Scientist: How can a small helical binder cover greasy side chains while satisfying the charges and exposed backbone between them? That is the problem at this site on a STAS domain protein from Desulfuromonadia.

The target is: MSGLTIERKHGGDSGERYVLGVGGDLTIPFAGEFRGALLEALDQAGSVEVDVSGVSAVDITGLQLLCSAHRAACTRQKGFFLTGRDNPVFAESVGLAGFERHVGCSRDVGKNCIWIGGDE

The starting minibinder is: MKKSKEELIDEYAEIMIKGLDLFEEIARRNGIFDEERMKFYRDFKKNPKKFLRYMYDSKGEESLKEAVEDLIDAMLNVAERQIKKLKKKQ

Computed backbone of the complex, before any changes:
């Protein structure tokens, strides 16, 4: 049984947003699969949304992959959005690990914070 | 002169492990120790190289540096938030 599930959808009026619905274990045993999905999404669209509402476990590896994807999106001048962050499991892990800060990028259109936590 | 992929991964893994170990010591000494958080960090310490290999495939050493910096920033953010909480409880 796979511990990670990824649902891939095109969103937006003209399909310009690529949506990854992520469920289950966003953890190191599944890091390769998740990284591949993030890179695939970044290749296919002008903006990527990662919906973590279905995540049941996340570790530091999963959080760091999200940071890396956000940085890659900024470098490519693409949008990157994290939705479903109020998922209690995900929010608790972000707070425990300390990843609730903005990842600075001059091209973060809309100034969206991909993490939950205090603004500064 | 040039270090191999595996040498770099070994070095950056060691930096991450030492950083996490140092953070746990600092947390105990400053009253911000939290067993659940430290278990979360200890689980990561069990095999940081698997993660770092994925990062190296992106931008080589640059990605390893970014991973270490992100982790250090996260630990510093924890310390800042927890110290603020202690001051508010006084």
């Amino acid at each position: 049984m796979s511990g990670l599930t990824i649902e891939r959808k095109h969103g937006g009026d003209s399909g310009e947003r690529y949506v990854l619905g992520v469920g289950g274990d966003l953890t190191i045993p599944f890091a390769g699969e998740f990284r591949g999905a993030l890179l695939e999404a970044l290749d296919q669209a002008g903006s990527v949304e990662v919906d973590v509402s279905g995540v049941s476990a996340v570790d530091i590896t999963g959080l760091q992959l999200l940071c890396s994807a956000h940085r890659a999106a900024c470098t490519r001048q693409k949008g990157f959005f994290l939705t479903g962050r109020d998922n209690p499991v995900f929010a608790e892990s972000v707070g425990l690990a300390g990843f609730e800060r903005h990842v600075g990028c001059s091209r973060d259109v809309g100034k969206n914070c991909i993490w939950i936590g205090g603004d500064e | 002169m040039k270090k191999s992929k595996e040498e770099l991964i070994d070095e950056y893994a060691e930096i991450m492990i030492k950083g996490l170990d140092l953070f746990e010591e600092i947390a105990r000494r400053n009253g911000i120790f939290d067993e659940e958080r430290m278990k979360f960090y200890r689980d990561f310490k069990k095999n940081p190289k698997k993660f770092l290999r994925y990062m190296y495939d992106s931008k080589g050493e640059e990605s390893l540096k970014e991973a270490v910096e992100d982790l250090i920033d996260a630990m510093l953010n924890v310390a800042e938030r927890q110290i603020k909480k202690l001051k508010k409880k006084q």

Colleague: All structures and outcomes here come from computation, with nothing measured at the bench. Each mutant is built on and compared with the reference, meaning the best design so far.

Scientist: Take S58E/L71D. In binder helix 3, S58 hydrogen-bonds to target R35, and in helix 4, L71 rests against target I60. What happens?

Colleague: The pair is predicted to be tolerated, which leaves the reference unchanged. E58 hydrogen-bonds to target S68 instead, while D71 only grazes target Q64. New contacts may roughly offset lost ones.

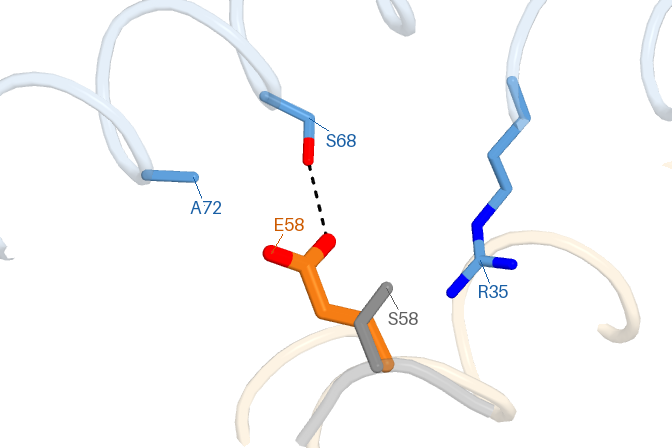
S58E is shown with the old side chain gray, the new one orange, and target R35, S68 and A72 blue. The close-ups each come from a single predicted structure, whose polar contacts are dashed; a bond that most other predictions lack is treated as absent in the text.

Scientist: And F40Y/V78L? In helix 2, F40 lies against target V58, D59, I60, S93 and A97; in helix 4, V78 skims target G95 through G98.

Colleague: This is predicted to be severely damaging. Y40 hydrogen-bonds to the target's V58 backbone and L78 presses on target G98, but binder R37 loses its backbone bond to target L96. Added bulk may shift the helices, though this mutant cannot separate the mutations.

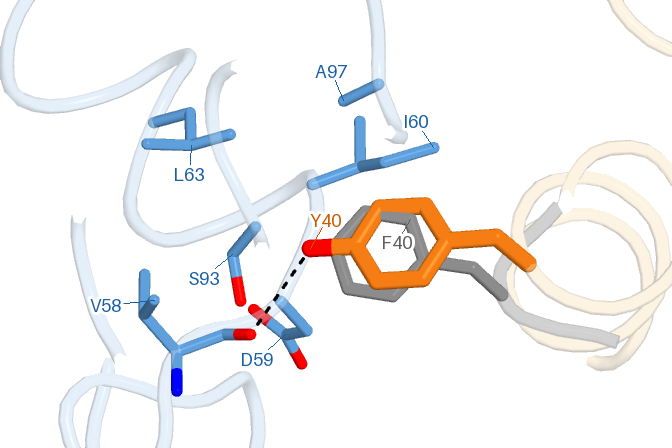
F40Y appears among target V58, D59, I60, S93 and A97.

Scientist: What about E36I/D57V? E36, in helix 2, touches target L96 near the like-charged E92. D57, in helix 3, hardly reaches target R35.

Colleague: They are predicted to be tolerated. I36 keeps the L96 contact and V57 leans on R35. Removing the repulsion brings no evident gain in this pairing.

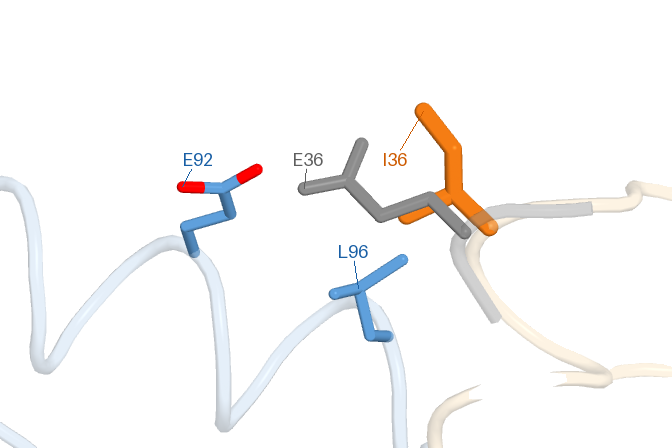
E36I is drawn beside target E92 and L96.

Scientist: Consider R37Y/E80S. R37, in helix 2, contacts target L96 and hydrogen-bonds to its backbone; E80, in helix 4, has no lasting target partner.

Colleague: The prediction is that this is damaging. Y37 rests on target A97 without that hydrogen bond, S80 stays unengaged, and binder R81 loses its salt bridge to target E100. Those polar losses may together explain it.

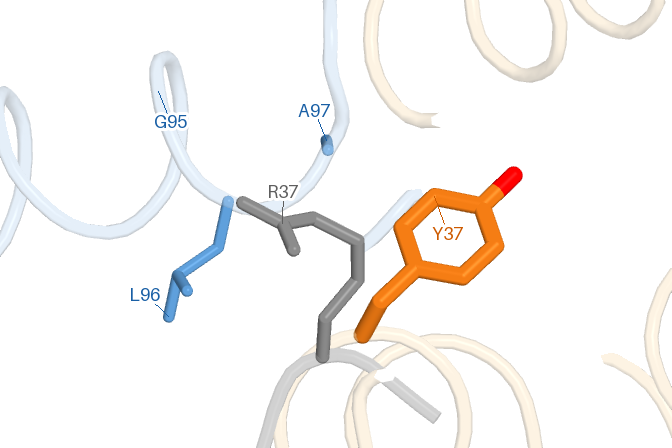
R37Y is shown with target G95, L96 and A97.

Scientist: Suppose F40Y comes in the pair F40Y/D70V. F40 sits by target I60, and D70, in helix 4, forms a salt bridge with target R71.

Colleague: That combination is predicted to be tolerated. Y40 again bonds to the target's V58 backbone, V70 meets target Q64, C67 and F99, and binder E62 and E66 pair with target R107. Suspicion for the earlier damage shifts toward V78L, unless D70V compensates here.

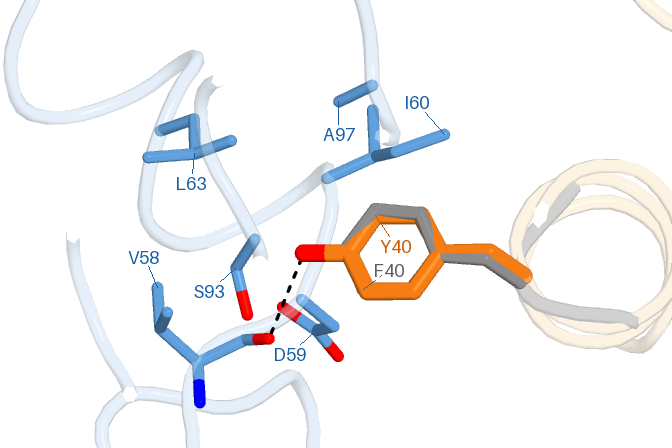
F40Y is drawn with target V58, D59, I60 and L63.

Scientist: How does N77D fare? N77, in helix 4, hydrogen-bonds to the backbone of target G98.

Colleague: It is predicted to be damaging. D77 gains a salt bridge to target R101 but gives up the backbone bond. An amide can donate a hydrogen bond and a carboxylate cannot, which probably matters beside this loop.

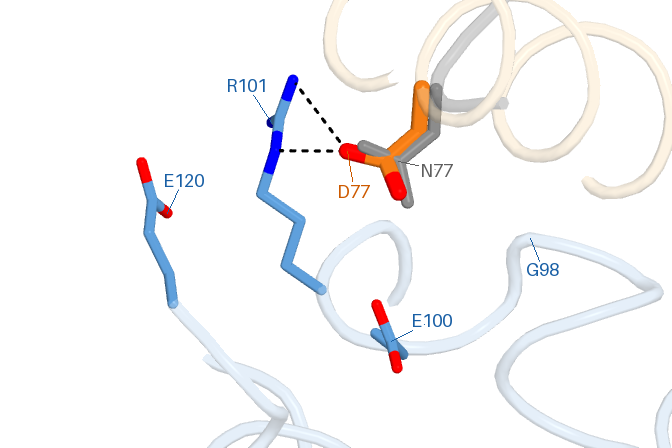
N77D appears near target G98, E100 and R101.

Scientist: And E36I/N47D? E36 touches target L96 near E92, while N47, in a binder loop, just brushes target I28.

Colleague: This mutant is predicted to be tolerated, so the starting design remains the reference. I36 holds on to L96, and D47 has no stable contact. Apparently little is at stake in so faint a touch.

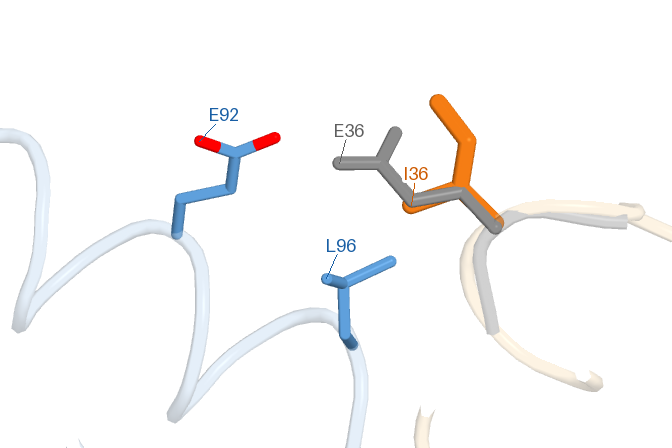
E36I is shown alongside target E92 and L96.

Scientist: What does S58F do, replacing the serine that hydrogen-bonds to target R35?

Colleague: It is predicted to be advantageous, and this mutant becomes the reference. The ring settles among target R35, L38, L39, L65, S68 and A69, and binder M55 and D57 also gain packing. Burying this largely nonpolar patch between target helices likely outweighs the hydrogen bonds lost.

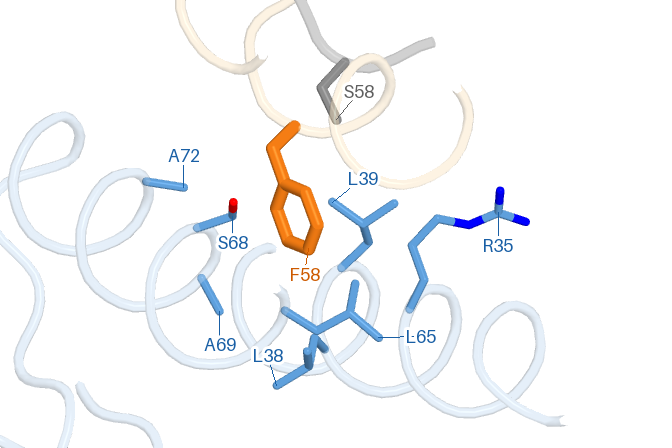
S58F is drawn among target R35, L38, L39, L65, S68 and A69.

Scientist: Then F58L, exchanging the ring in that patch for another hydrophobic side chain?

Colleague: Leucine is predicted to be strongly damaging. It retains only target R35, and binder D57 loses its packing there. Greasiness alone seems insufficient; the patch probably needs the ring's reach and breadth.

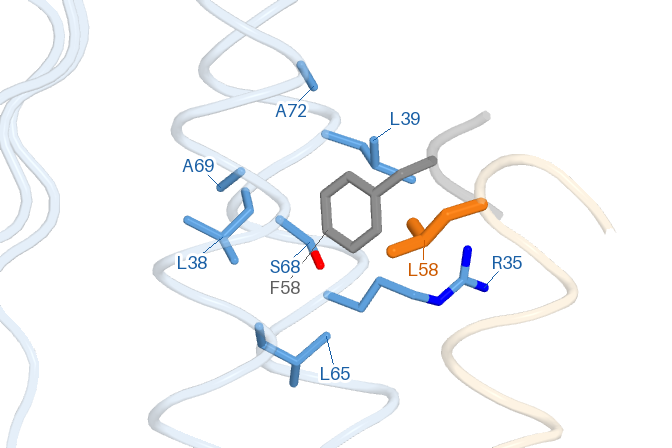
F58L appears with target R35, L38, L39 and L65.

Scientist: What about D70E? In this reference, D70 hydrogen-bonds to target Q64, touches H102 and pairs with R71.

Colleague: The longer acid is predicted to be damaging. E70 keeps the salt bridge and lies against target C67 and R71, but leaves Q64 and H102. The extra methylene may carry the carboxylate past its hydrogen-bond partner.

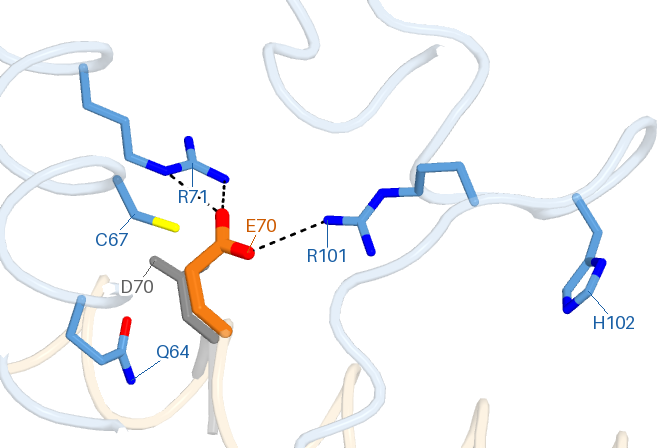
D70E is shown near target Q64, C67, R71 and H102.

Scientist: And N47D alone? Binder N47 now rests against target I28.

Colleague: Here it is predicted to be damaging. D47 scarcely reaches I28. Unlike in the earlier pairing, there is a real contact to lose, and a charge plausibly sits poorly against isoleucine.

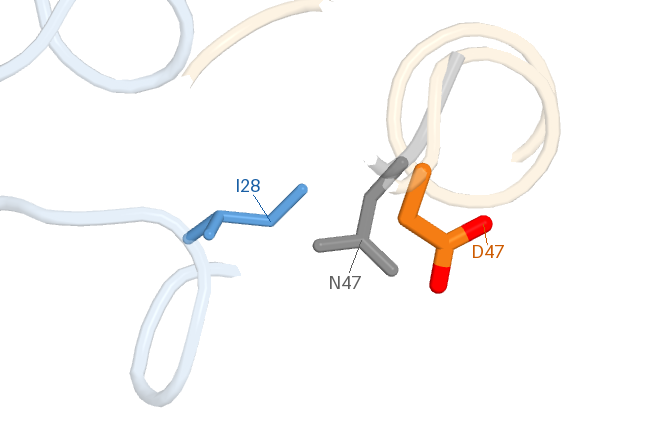
N47D is drawn beside target I28.

Scientist: How about D57E? D57 lies along target R35 and forms a salt bridge with it.

Colleague: This lengthening is predicted to be tolerated, without displacing the reference. E57 preserves both interactions and adds a backbone hydrogen bond to R35, while binder F58 loses target L38. The changes may cancel.

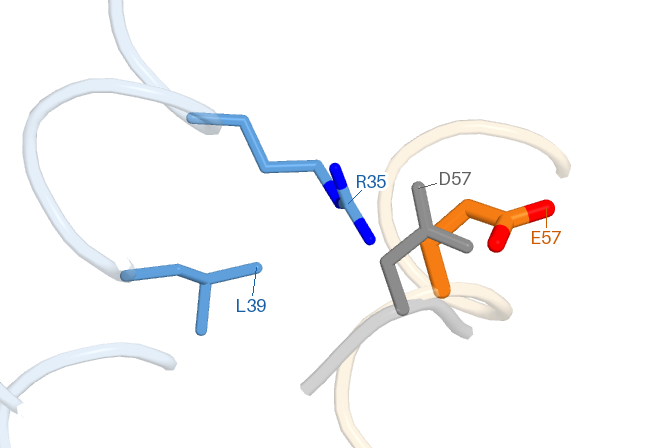
D57E appears with target R35 and L39.

Scientist: Take R37L/R81K. R37 touches target L96 and bonds to its backbone; R81, in helix 4, bonds to the target's G95 backbone and pairs with E100.

Colleague: Together they are predicted to be tolerated. L37 still touches L96 and K81 still bonds to G95, but the L96 hydrogen bond and E100 salt bridge disappear. R37Y/E80S loses those too, so its damage may owe more to tyrosine's bulk or its departure from L96.

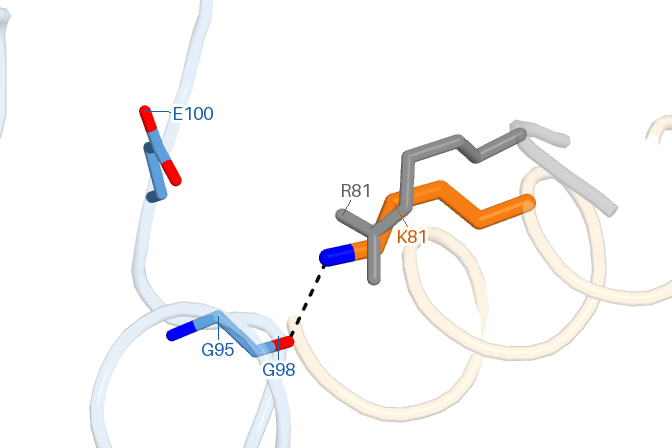
R81K is shown with target G95, G98 and E100.

Scientist: What of L71F/N77H? L71 now only grazes target I60, while N77 bonds to the target's G98 backbone and touches R101.

Colleague: That pair is predicted to be damaging. F71 finds no consistent partner, and H77 touches G98 without the hydrogen bond. The echo of N77D suggests that bond matters, although L71F may contribute.

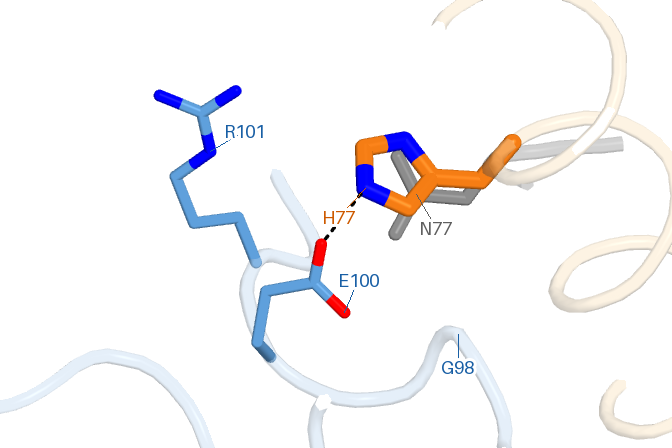
N77H is drawn near target G98, E100 and R101.

Scientist: And F40Y by itself? F40 currently contacts target D59, I60, S93, L96 and A97.

Colleague: Alone, it is predicted to be tolerated, and the reference keeps phenylalanine. Y40 gains the backbone bond to target V58 and loses S93, seemingly an even trade. This further implicates V78L in the damage from F40Y/V78L, though the background differs.

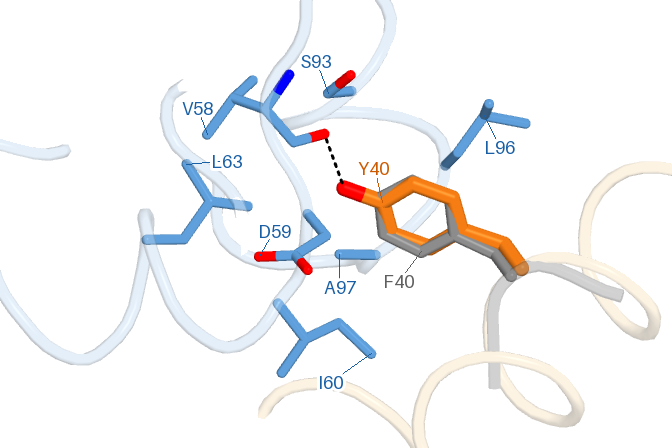
F40Y appears amid target V58, D59, I60, S93, L96 and A97.

Scientist: What happens with F44L/Y54N? F44, in helix 2, touches target I60; Y54, in helix 3, lies over target A31, G32 and R35.

Colleague: The pair is predicted to be advantageous and joins the reference. L44 keeps I60, which binder F51 now reaches too. N54 touches A31 and hydrogen-bonds to R35 and the G32 backbone. Smaller side chains may allow a closer fit, but neither mutation can be credited separately.

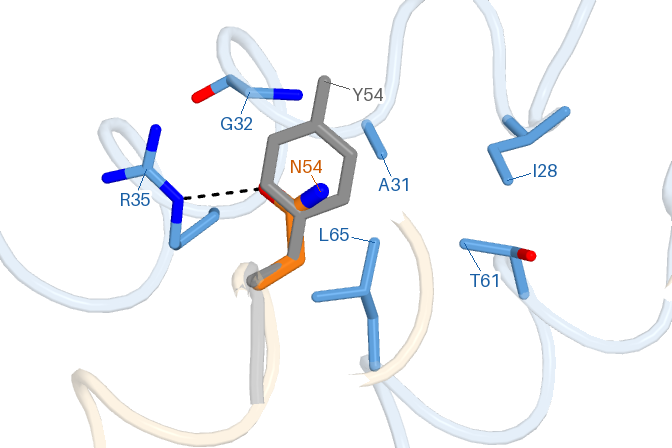
Y54N is shown with target A31, G32 and R35.

Scientist: Which design comes out best overall?

Colleague: The one carrying F44L/Y54N/S58F, predicted to be far better than the start, with a confidently modelled interface.

Its sequence is: MKKSKEELIDEYAEIMIKGLDLFEEIARRNGIFDEERMKFYRDLKKNPKKFLRNMYDFKGEESLKEAVEDLIDAMLNVAERQIKKLKKKQ

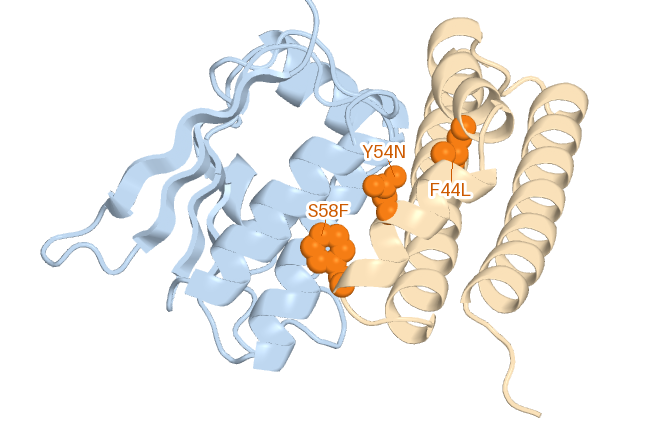
The final complex shows the target pale blue, the binder pale orange, and the F44L/Y54N/S58F side chains as orange spheres.

Scientist: So what does this target want from a binder?

Colleague: Most clearly, the predictions favor phenylalanine at binder position 58, reaching the patch around target L38, L39 and L65. They favor an aromatic ring at 40, with L44 and F51 helping to cover target I60, and, alongside L44, asparagine at 54 facing target G32 and R35. In helix 4, they prefer aspartate to glutamate at 70, for target Q64 and R71, and asparagine at 77 for the target's G98 backbone. Binder positions 36, 57 and 81 look more forgiving.

They disfavor leucine at 58, aspartate at 77 and, with F58 present, aspartate at 47. On the weaker evidence of paired mutations, they also argue against tyrosine at 37, histidine at 77 and leucine at 78.